# Fitting a nanobody to a DUF370 protein

A surface that mixes arginines with small and aliphatic residues poses a double problem: a binder must cover the nonpolar patches without stranding the neighbouring charges away from water. The target here, a DUF370 domain-containing protein from Eubacteriales, presented such a surface. All structures and outcomes below were computed, not measured, and real binding may differ.

Target: MILHIGAREMVFLKDIVAIIRYEGLSQSKDGKSYLGELKAQNHLVDISGGRPSSLVVLKDGRCYLSAISAPTLLHRYEEGGLLDGDEQL

Starting nanobody: QVQLVESGGGLVQAGGSLRLSCAASGITFSIDEMAWYRQDPGKQRALVARIYTDGAANYDDSVKGRFTISRDNAKNTVHLQMNSLKPEDTAVYYCNAFIARTMEEYWGQGTQVTVSS

The predicted pose of the binder on its target:
């Protein structure tokens, strides 16, 4: 099961730890510090084209900034995502 | 068979407007990303604008505020409203569709946009 998170990126649902609204993070002191730490560790990948709406957090510590909203991604996550190509064959 | 058919290109004077349209047919799964790319002679295709199913859109910096991408999910169509056109916007514009479920990408044949000074 995969989730499309934008810019042709897909992630396995099982690898997702959290899907967070970017606005909430960017407006709080703790959220800004968290984002700064992710950047410093090279764990933050911006696939939003500079207009982030959500943060997707993975088990291995990588995080993606996505232009797709957190409510949209959470809805898709709760519906079980997409089957990977092997299960379609 | 999947086909993407562009229309709306042509010759226009600087400061003018064009509206590009692209219709996808033969699609069996939702198209997750629809986009417009441009290609200058001798160069690689470059993203101009991209739009997702929820309406979120990304633009190249050179077109922000002048171009607007939109899509109709029910008809599998994407549009590019090109305002305040400049000679630098002259290129072949290609429609692109990405289907995440199958990881498949489709291209149109391209439509020429020529902006004269």
């Amino acid at each position: 099961m995969i989730l499309h998170i934008g810019a042709r990126e897909m992630v396995f649902l099982k690898d997702i730890v959290a899907i967070i609204r970017y606005e909430g993070l960017s407006q709080s002191k703790d959220g800004k510090s968290y984002l700064g730490e992710l950047k410093a560790q090279n764990h933050l990948v911006d696939i939003s084209g500079g207009r982030p709406s959500s943060l997707v957090v993975l088990k291995d510590g990588r995080c993606y900034l996505s232009a797709i909203s957190a409510p949209t991604l959470l809805h898709r996550y709760e519906e079980g995502g997409l089957l990977d190509g092997d299960e379609q064959l | 068979q999947v086909q993407l058919v562009e229309s709306g290109g042509g010759l226009v004077q600087a400061g003018g407007s064009l509206r590009l349209s692209c219709a996808a047919s033969g699609i069996t799964f939702s198209i997750d990303e629809m986009a417009w790319y441009r290609q200058d002679p001798g160069k690689q295709r470059a993203l101009v604008a991209r739009i997702y199913t929820d309406g979120a859109a990304n633009y190249d910096d050179s077109v922000k505020g002048r171009f607007t991408i939109s899509r109709d999910n029910a008809k599998n169509t994407v549009h590019l409203q090109m305002n305040s056109l400049k000679p630098e916007d002259t290129a072949v514009y290609y429609c692109n569709a990405f289907i995440a479920r199958t990881m498949e990408e489709y291209w149109g044949q391209g439509t020429q946009v020529t902006v004269s000074s």

Numbering runs sequentially along each chain, without an antibody scheme. Mutations are in the binder, and each round was compared with the parent sequence, the best design up to that point.

## 1. Y52N

The Y52N variant was predicted to be a weaker binder than the parent sequence. In CDR2, Y52 had lain against target H4, G6 and I68 and hydrogen-bonded to the A7 backbone. With asparagine, no reliable binding geometry emerged. A short amide probably could not replace the ring's reach and surface.

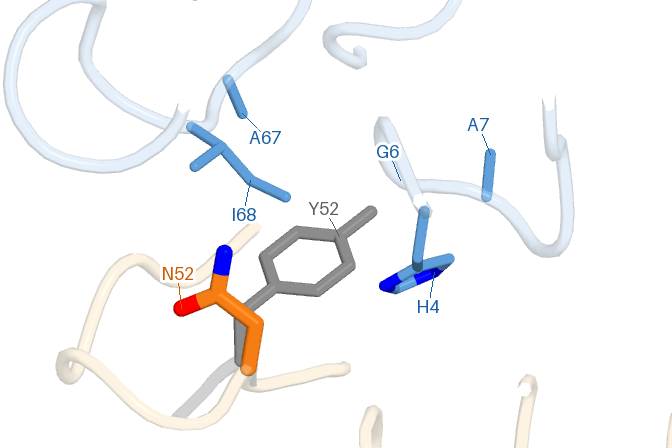
Y52N overlaid on the parent pose near target H4, G6, A7 and I68, with the old side chain gray, the new one orange and target residues blue. Dashes in these pictures mark polar contacts in a single prediction; the text goes by what most predictions agree on, which may be fewer bonds.

## 2. S30R

S30R tightened the modelled hold on the target and was carried forward. The CDR1 serine had made no lasting contact, whereas arginine rested against target R76. Guanidinium groups can stack despite their like charges, which may explain the gain. Binder D32 also now formed a salt bridge with R76.

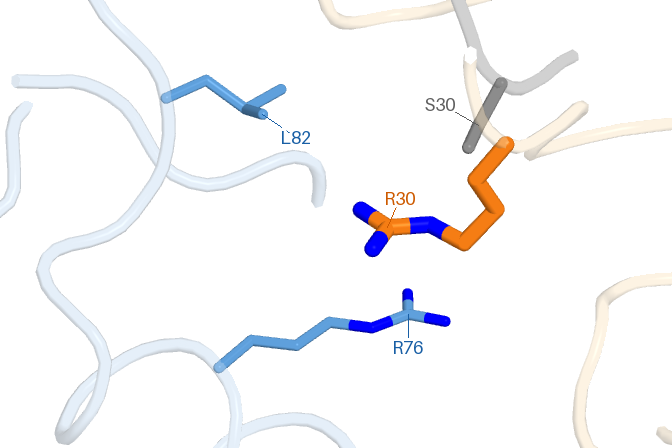
S30R beside target R76 and L82.

## 3. D32Y/T53L

Predicted affinity fell sharply with D32Y/T53L. D32 had touched target H4 and paired with R76, while T53 in CDR2 had hydrogen-bonded to that same arginine. The variant could not be placed with confidence. Removing both polar partners of R76 was a plausible cause, though their shares could not be separated.

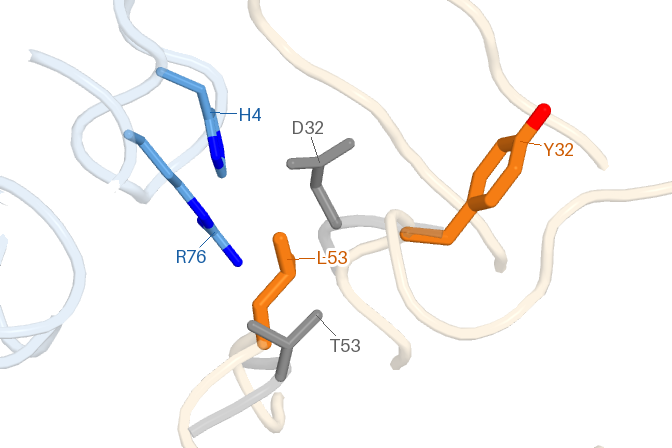
D32Y/T53L overlaid on the parent pose near target H4 and R76.

## 4. E105P

The predicted effect of E105P was much weaker binding. The CDR3 glutamate had lain along target R8 and formed a salt bridge with it; with proline, the pose became uncertain. Proline offers no charge and restricts the backbone, and either property could have been responsible.

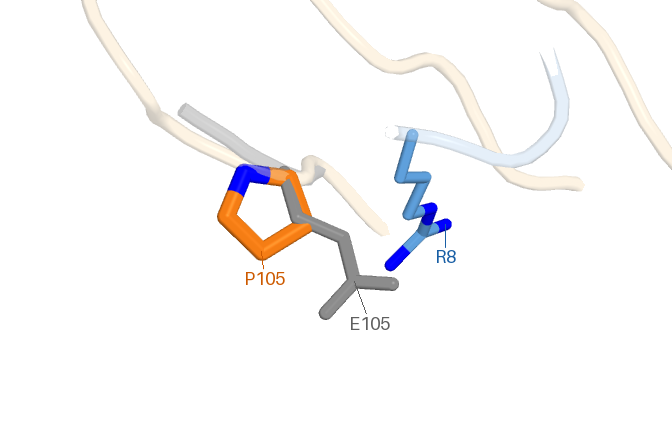
E105P overlaid on the parent pose beside target R8.

## 5. Y52I/N58S

For Y52I/N58S, computed binding was far lower, and no dependable pose was found. Both changes lay in CDR2. Y52 had covered target H4, G6, A67 and I68, and N58 had hydrogen-bonded to the S48 backbone. Isoleucine lacks tyrosine's flat ring and hydroxyl, while serine may have been too short to reach S48.

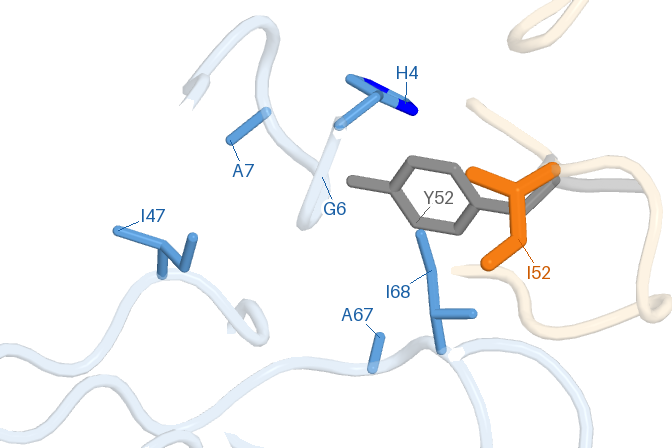
Y52I overlaid on the parent pose among target H4, G6, A7, A67 and I68.

## 6. R101F

R101F was expected to weaken binding. In CDR3, arginine and phenylalanine both leaned on target L82, so the contacts did not explain the loss. A more hydrophobic side chain brought no evident advantage, even beside a leucine.

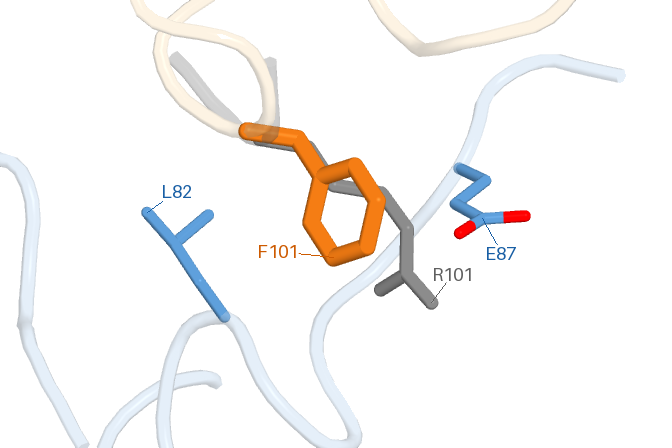
R101F near target L82 and E87.

## 7. D32Q

Set against the parent sequence, the D32Q variant was predicted to be a much weaker binder. Aspartate had contacted target H4 and formed the salt bridge to R76; glutamine left the pose unresolved. Since glutamine is polar but neutral and longer, this lone mutation suggested a need for aspartate's charge, its compactness, or both.

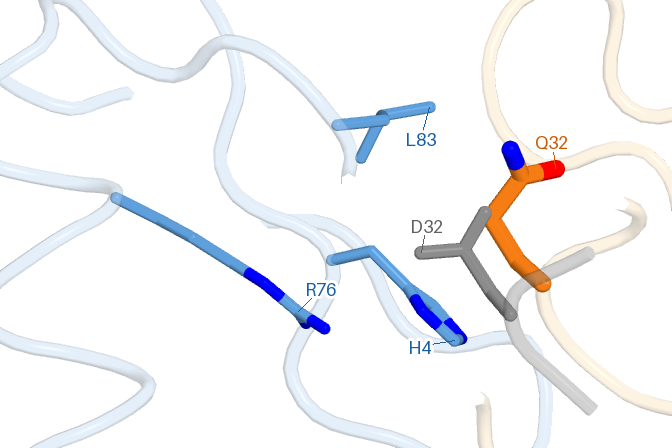
D32Q near target H4, R76 and L83.

## 8. A56F/A100S

A56F/A100S left the predicted grip far looser. A56 in CDR2 had sat against target A67, and A100 in CDR3 against H4 and M10. No trustworthy pose remained. Phenylalanine may have crowded a close contact, or serine may have brought a hydroxyl into a spot suited to a methyl group.

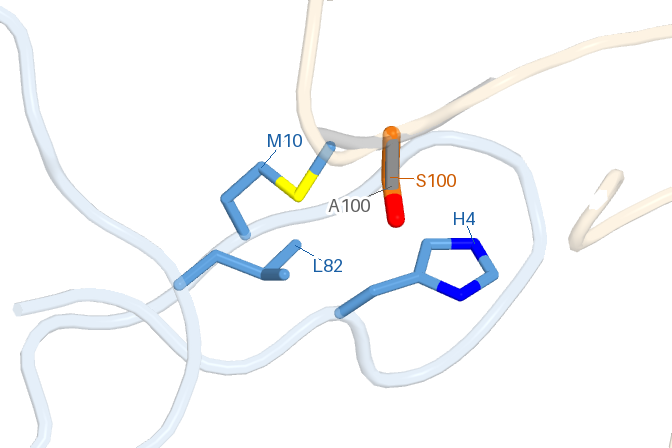
A100S overlaid on the parent pose near target H4, M10 and L82.

## 9. Y52H/A100Y

Computed affinity dropped steeply with Y52H/A100Y, and the binder had no well-defined placement. Both original residues had touched target H4. Histidine kept a ring at position 52 but shortened its reach, perhaps losing the bond to the A7 backbone, while tyrosine added bulk where A100 had met M10. Either could have disturbed the fit.

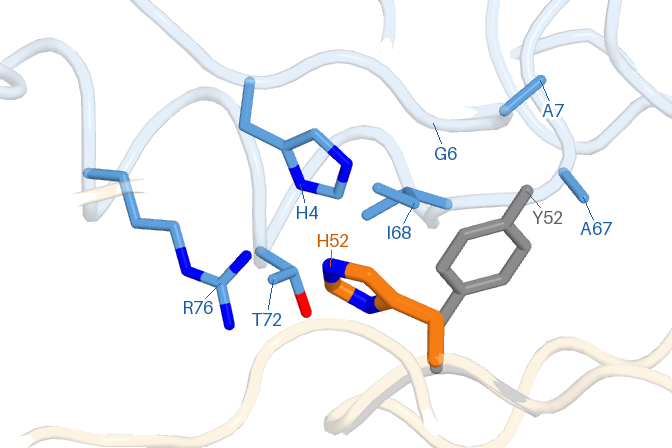
Y52H overlaid on the parent pose among target H4, G6, A7, A67 and I68.

## 10. Y59D/F98W

Y59D/F98W was predicted to strengthen binding, and both mutations were kept. In CDR2, Y59 had lacked a stable partner, but aspartate formed a salt bridge with target R51. In CDR3, F98 had contacted target R8 and M10; the larger indole contacted R8 and H4, while binder D32 lost its packing on H4. The new charge pair, the broader ring or both may have contributed.

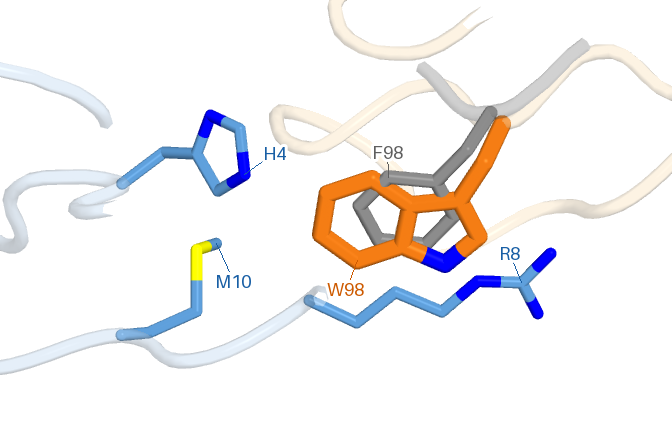
F98W beside target H4, R8 and M10.

## 11. A100E/M103W

For A100E/M103W, modelled binding was much lower. In CDR3, A100 had nestled against target H4 and M10, while M103 only grazed I2 and M10. The variant gave no credible pose. Burying a carboxylate beside methionine would be costly, although tryptophan's bulk was an equally untested explanation.

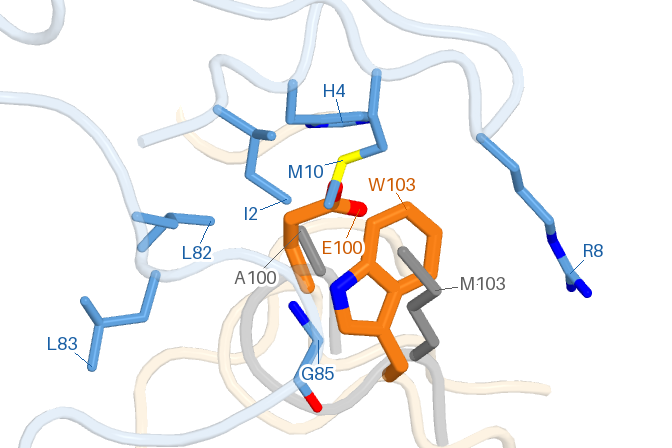
A100E/M103W overlaid on the parent pose near target I2, H4 and M10.

## 12. F29I/R101K

F29I/R101K was expected to leave binding about as it was, and the parent sequence stayed. Neither residue at CDR1 position 29 held a target contact, and lysine met target L82 as arginine had. Together with round 6, this hinted that position 101 suited a flexible, positive side chain.

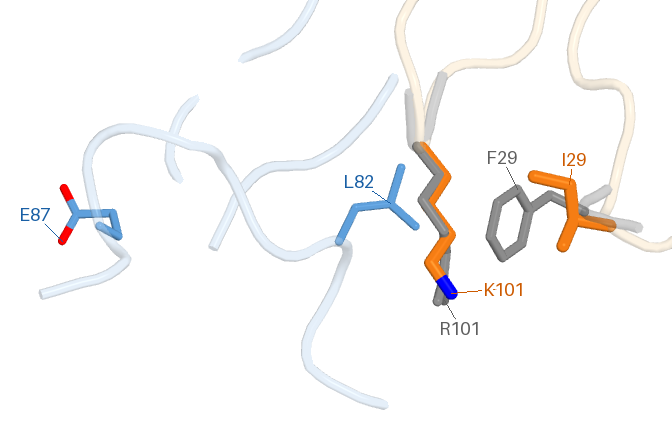
F29I/R101K with target L82 and E87.

## 13. F29Y/A56G

The F29Y/A56G variant was predicted to be a stronger binder and became the parent sequence. Position 29 still made no persistent contact, and glycine only brushed target A67, which alanine had packed against. The gains lay elsewhere: binder D54 settled against target I68 and hydrogen-bonded to S69, and the D32 salt bridge to R76, which had lapsed, returned. Glycine may have let CDR2 seat differently, but neither mutation was tested alone.

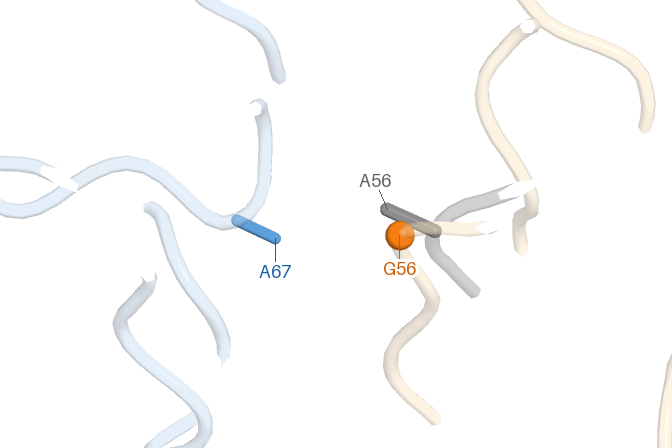
A56G beside target A67.

## 14. D32A/T53I

D32A/T53I greatly loosened the computed hold. The salt bridge and hydrogen bond to target R76 both disappeared, leaving alanine just within reach of H4 and isoleucine skimming R76. New packing of binder R30 on target Q88, and W98 on M10, did not compensate. As in round 3, nonpolar groups seemed poor partners for this arginine.

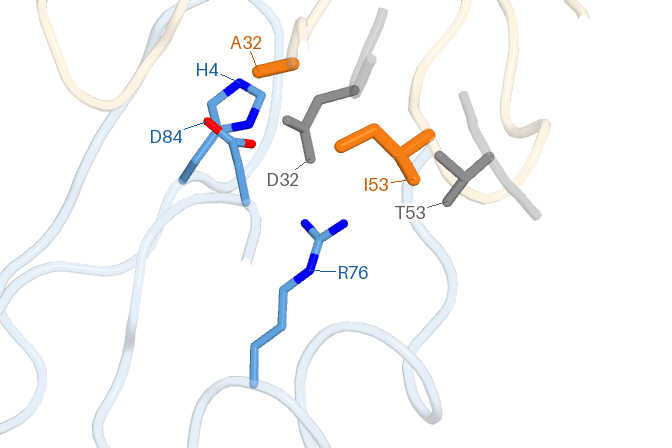
D32A/T53I near target H4, R76 and D84.

## 15. R30K/Y52V

Predicted affinity declined heavily with R30K/Y52V. Lysine stayed near target R76 and gained packing and a backbone hydrogen bond with E87. Valine, however, kept only I68 of tyrosine's partners, and binder D32, T53 and D54 lost polar bonds to target R76 and S69. Losing the ring probably unseated the region, though lysine may have shared the blame.

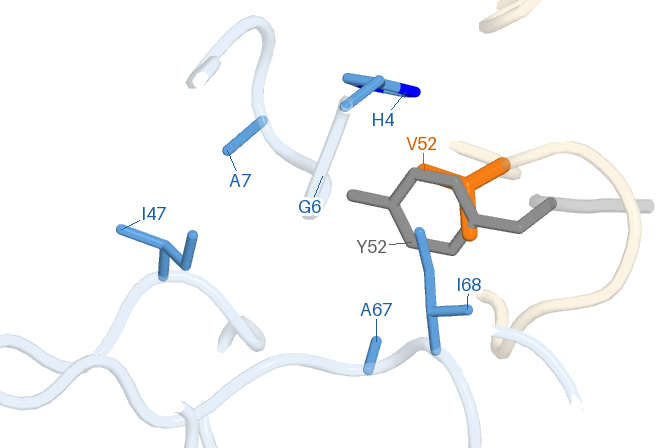
Y52V among target H4, G6, A7, A67 and I68.

## 16. R30L

R30L was predicted to make binding weaker. Arginine had stood near target R76, whereas leucine found no regular partner. The D32 salt bridge to R76 also vanished, as did E105's packing on target R8. Removing a like charge therefore did not help; R30 may have been steadying its neighbours, as neither serine nor leucine could.

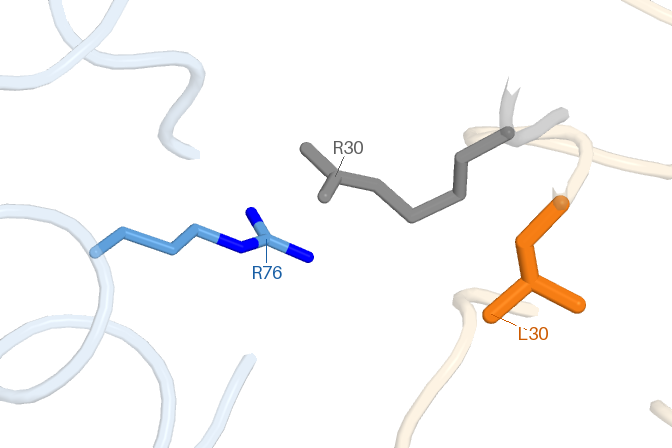
R30L beside target R76.

## 17. R50Y

For R50Y, expected binding was far lower. The CDR2 arginine had rested on target A7, but tyrosine made only glancing contact with I47, S48 and G49. Binder D32 lost its bridge to R76 and N58 its packing on S48, despite gains at target R8 and M10. The rigid ring may have shifted the binder's seating.

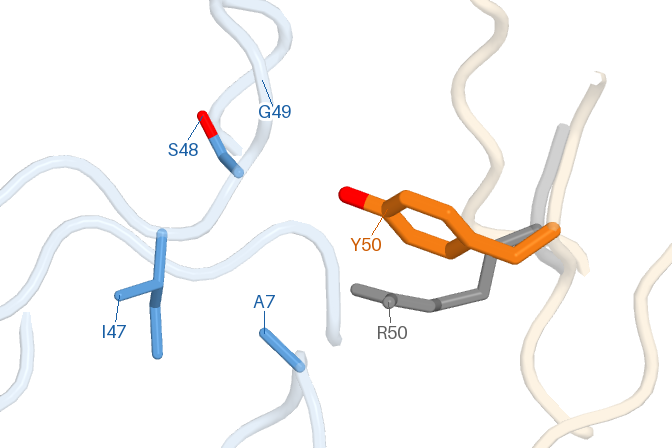
R50Y near target A7, I47, S48 and G49.

## 18. D59E

D59E was predicted to leave binding essentially unchanged and was not kept. By now aspartate hardly reached target R51. The longer glutamate restored the salt bridge, and framework K64 gained a hydrogen bond to the target's G49 backbone. Solvation and side-chain flexibility may have offset these gains.

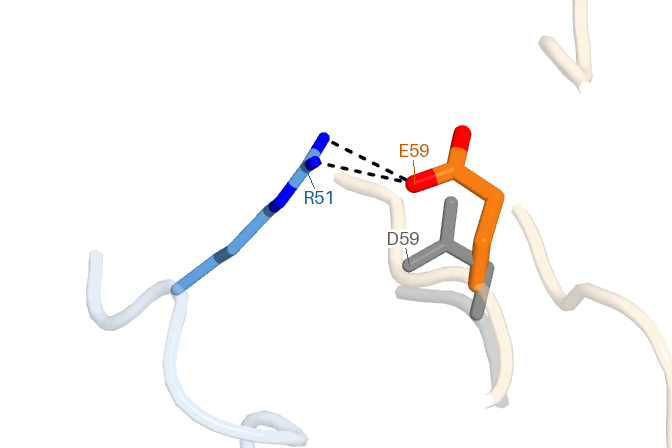
D59E beside target R51.

## What the predictions favor

The best design came from round 13 and carried F29Y, S30R, A56G, Y59D and F98W. It had a confidently modelled interface and was predicted to bind far better than the starting nanobody.

Final nanobody: QVQLVESGGGLVQAGGSLRLSCAASGITYRIDEMAWYRQDPGKQRALVARIYTDGGANDDDSVKGRFTISRDNAKNTVHLQMNSLKPEDTAVYYCNAWIARTMEEYWGQGTQVTVSS

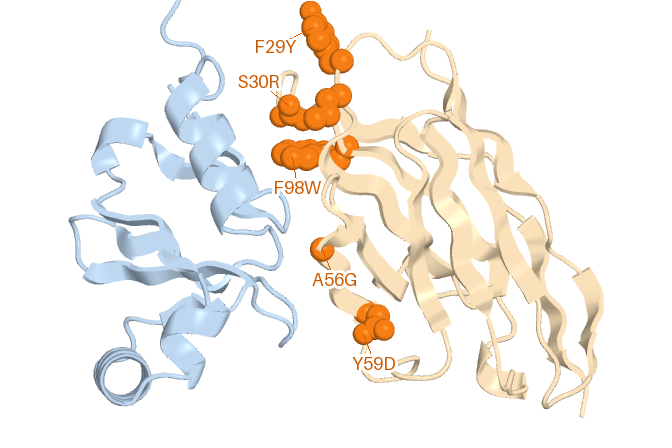
The final complex, with the target pale blue, the binder pale orange and side chains differing from the start as orange spheres.

The predictions favored polar partners for the target's arginines. R76 was served by binder D32 and T53, with arginine nearby at position 30. R8 was met by E105, N96 and W98, and by E33, which also hydrogen-bonded to H4. At target R51, a firmer salt bridge brought no clear benefit.

Shape appeared to matter elsewhere. Tyrosine at binder position 52 spanned target H4, G6, A67 and I68 while bonding to the A7 backbone, and every variant replacing it fared worse. R50 covered A7, D54 bonded to S69 and T72, and arginine or lysine at 101 met L82. Small residues at 56 and 100 were favored, although that evidence came only from paired mutations.

The predictions argued against removing the carboxylates at 32 and 105, shrinking Y52, putting aromatic rings at 50 or 101, and trading the polar residues around R76 for hydrophobic ones.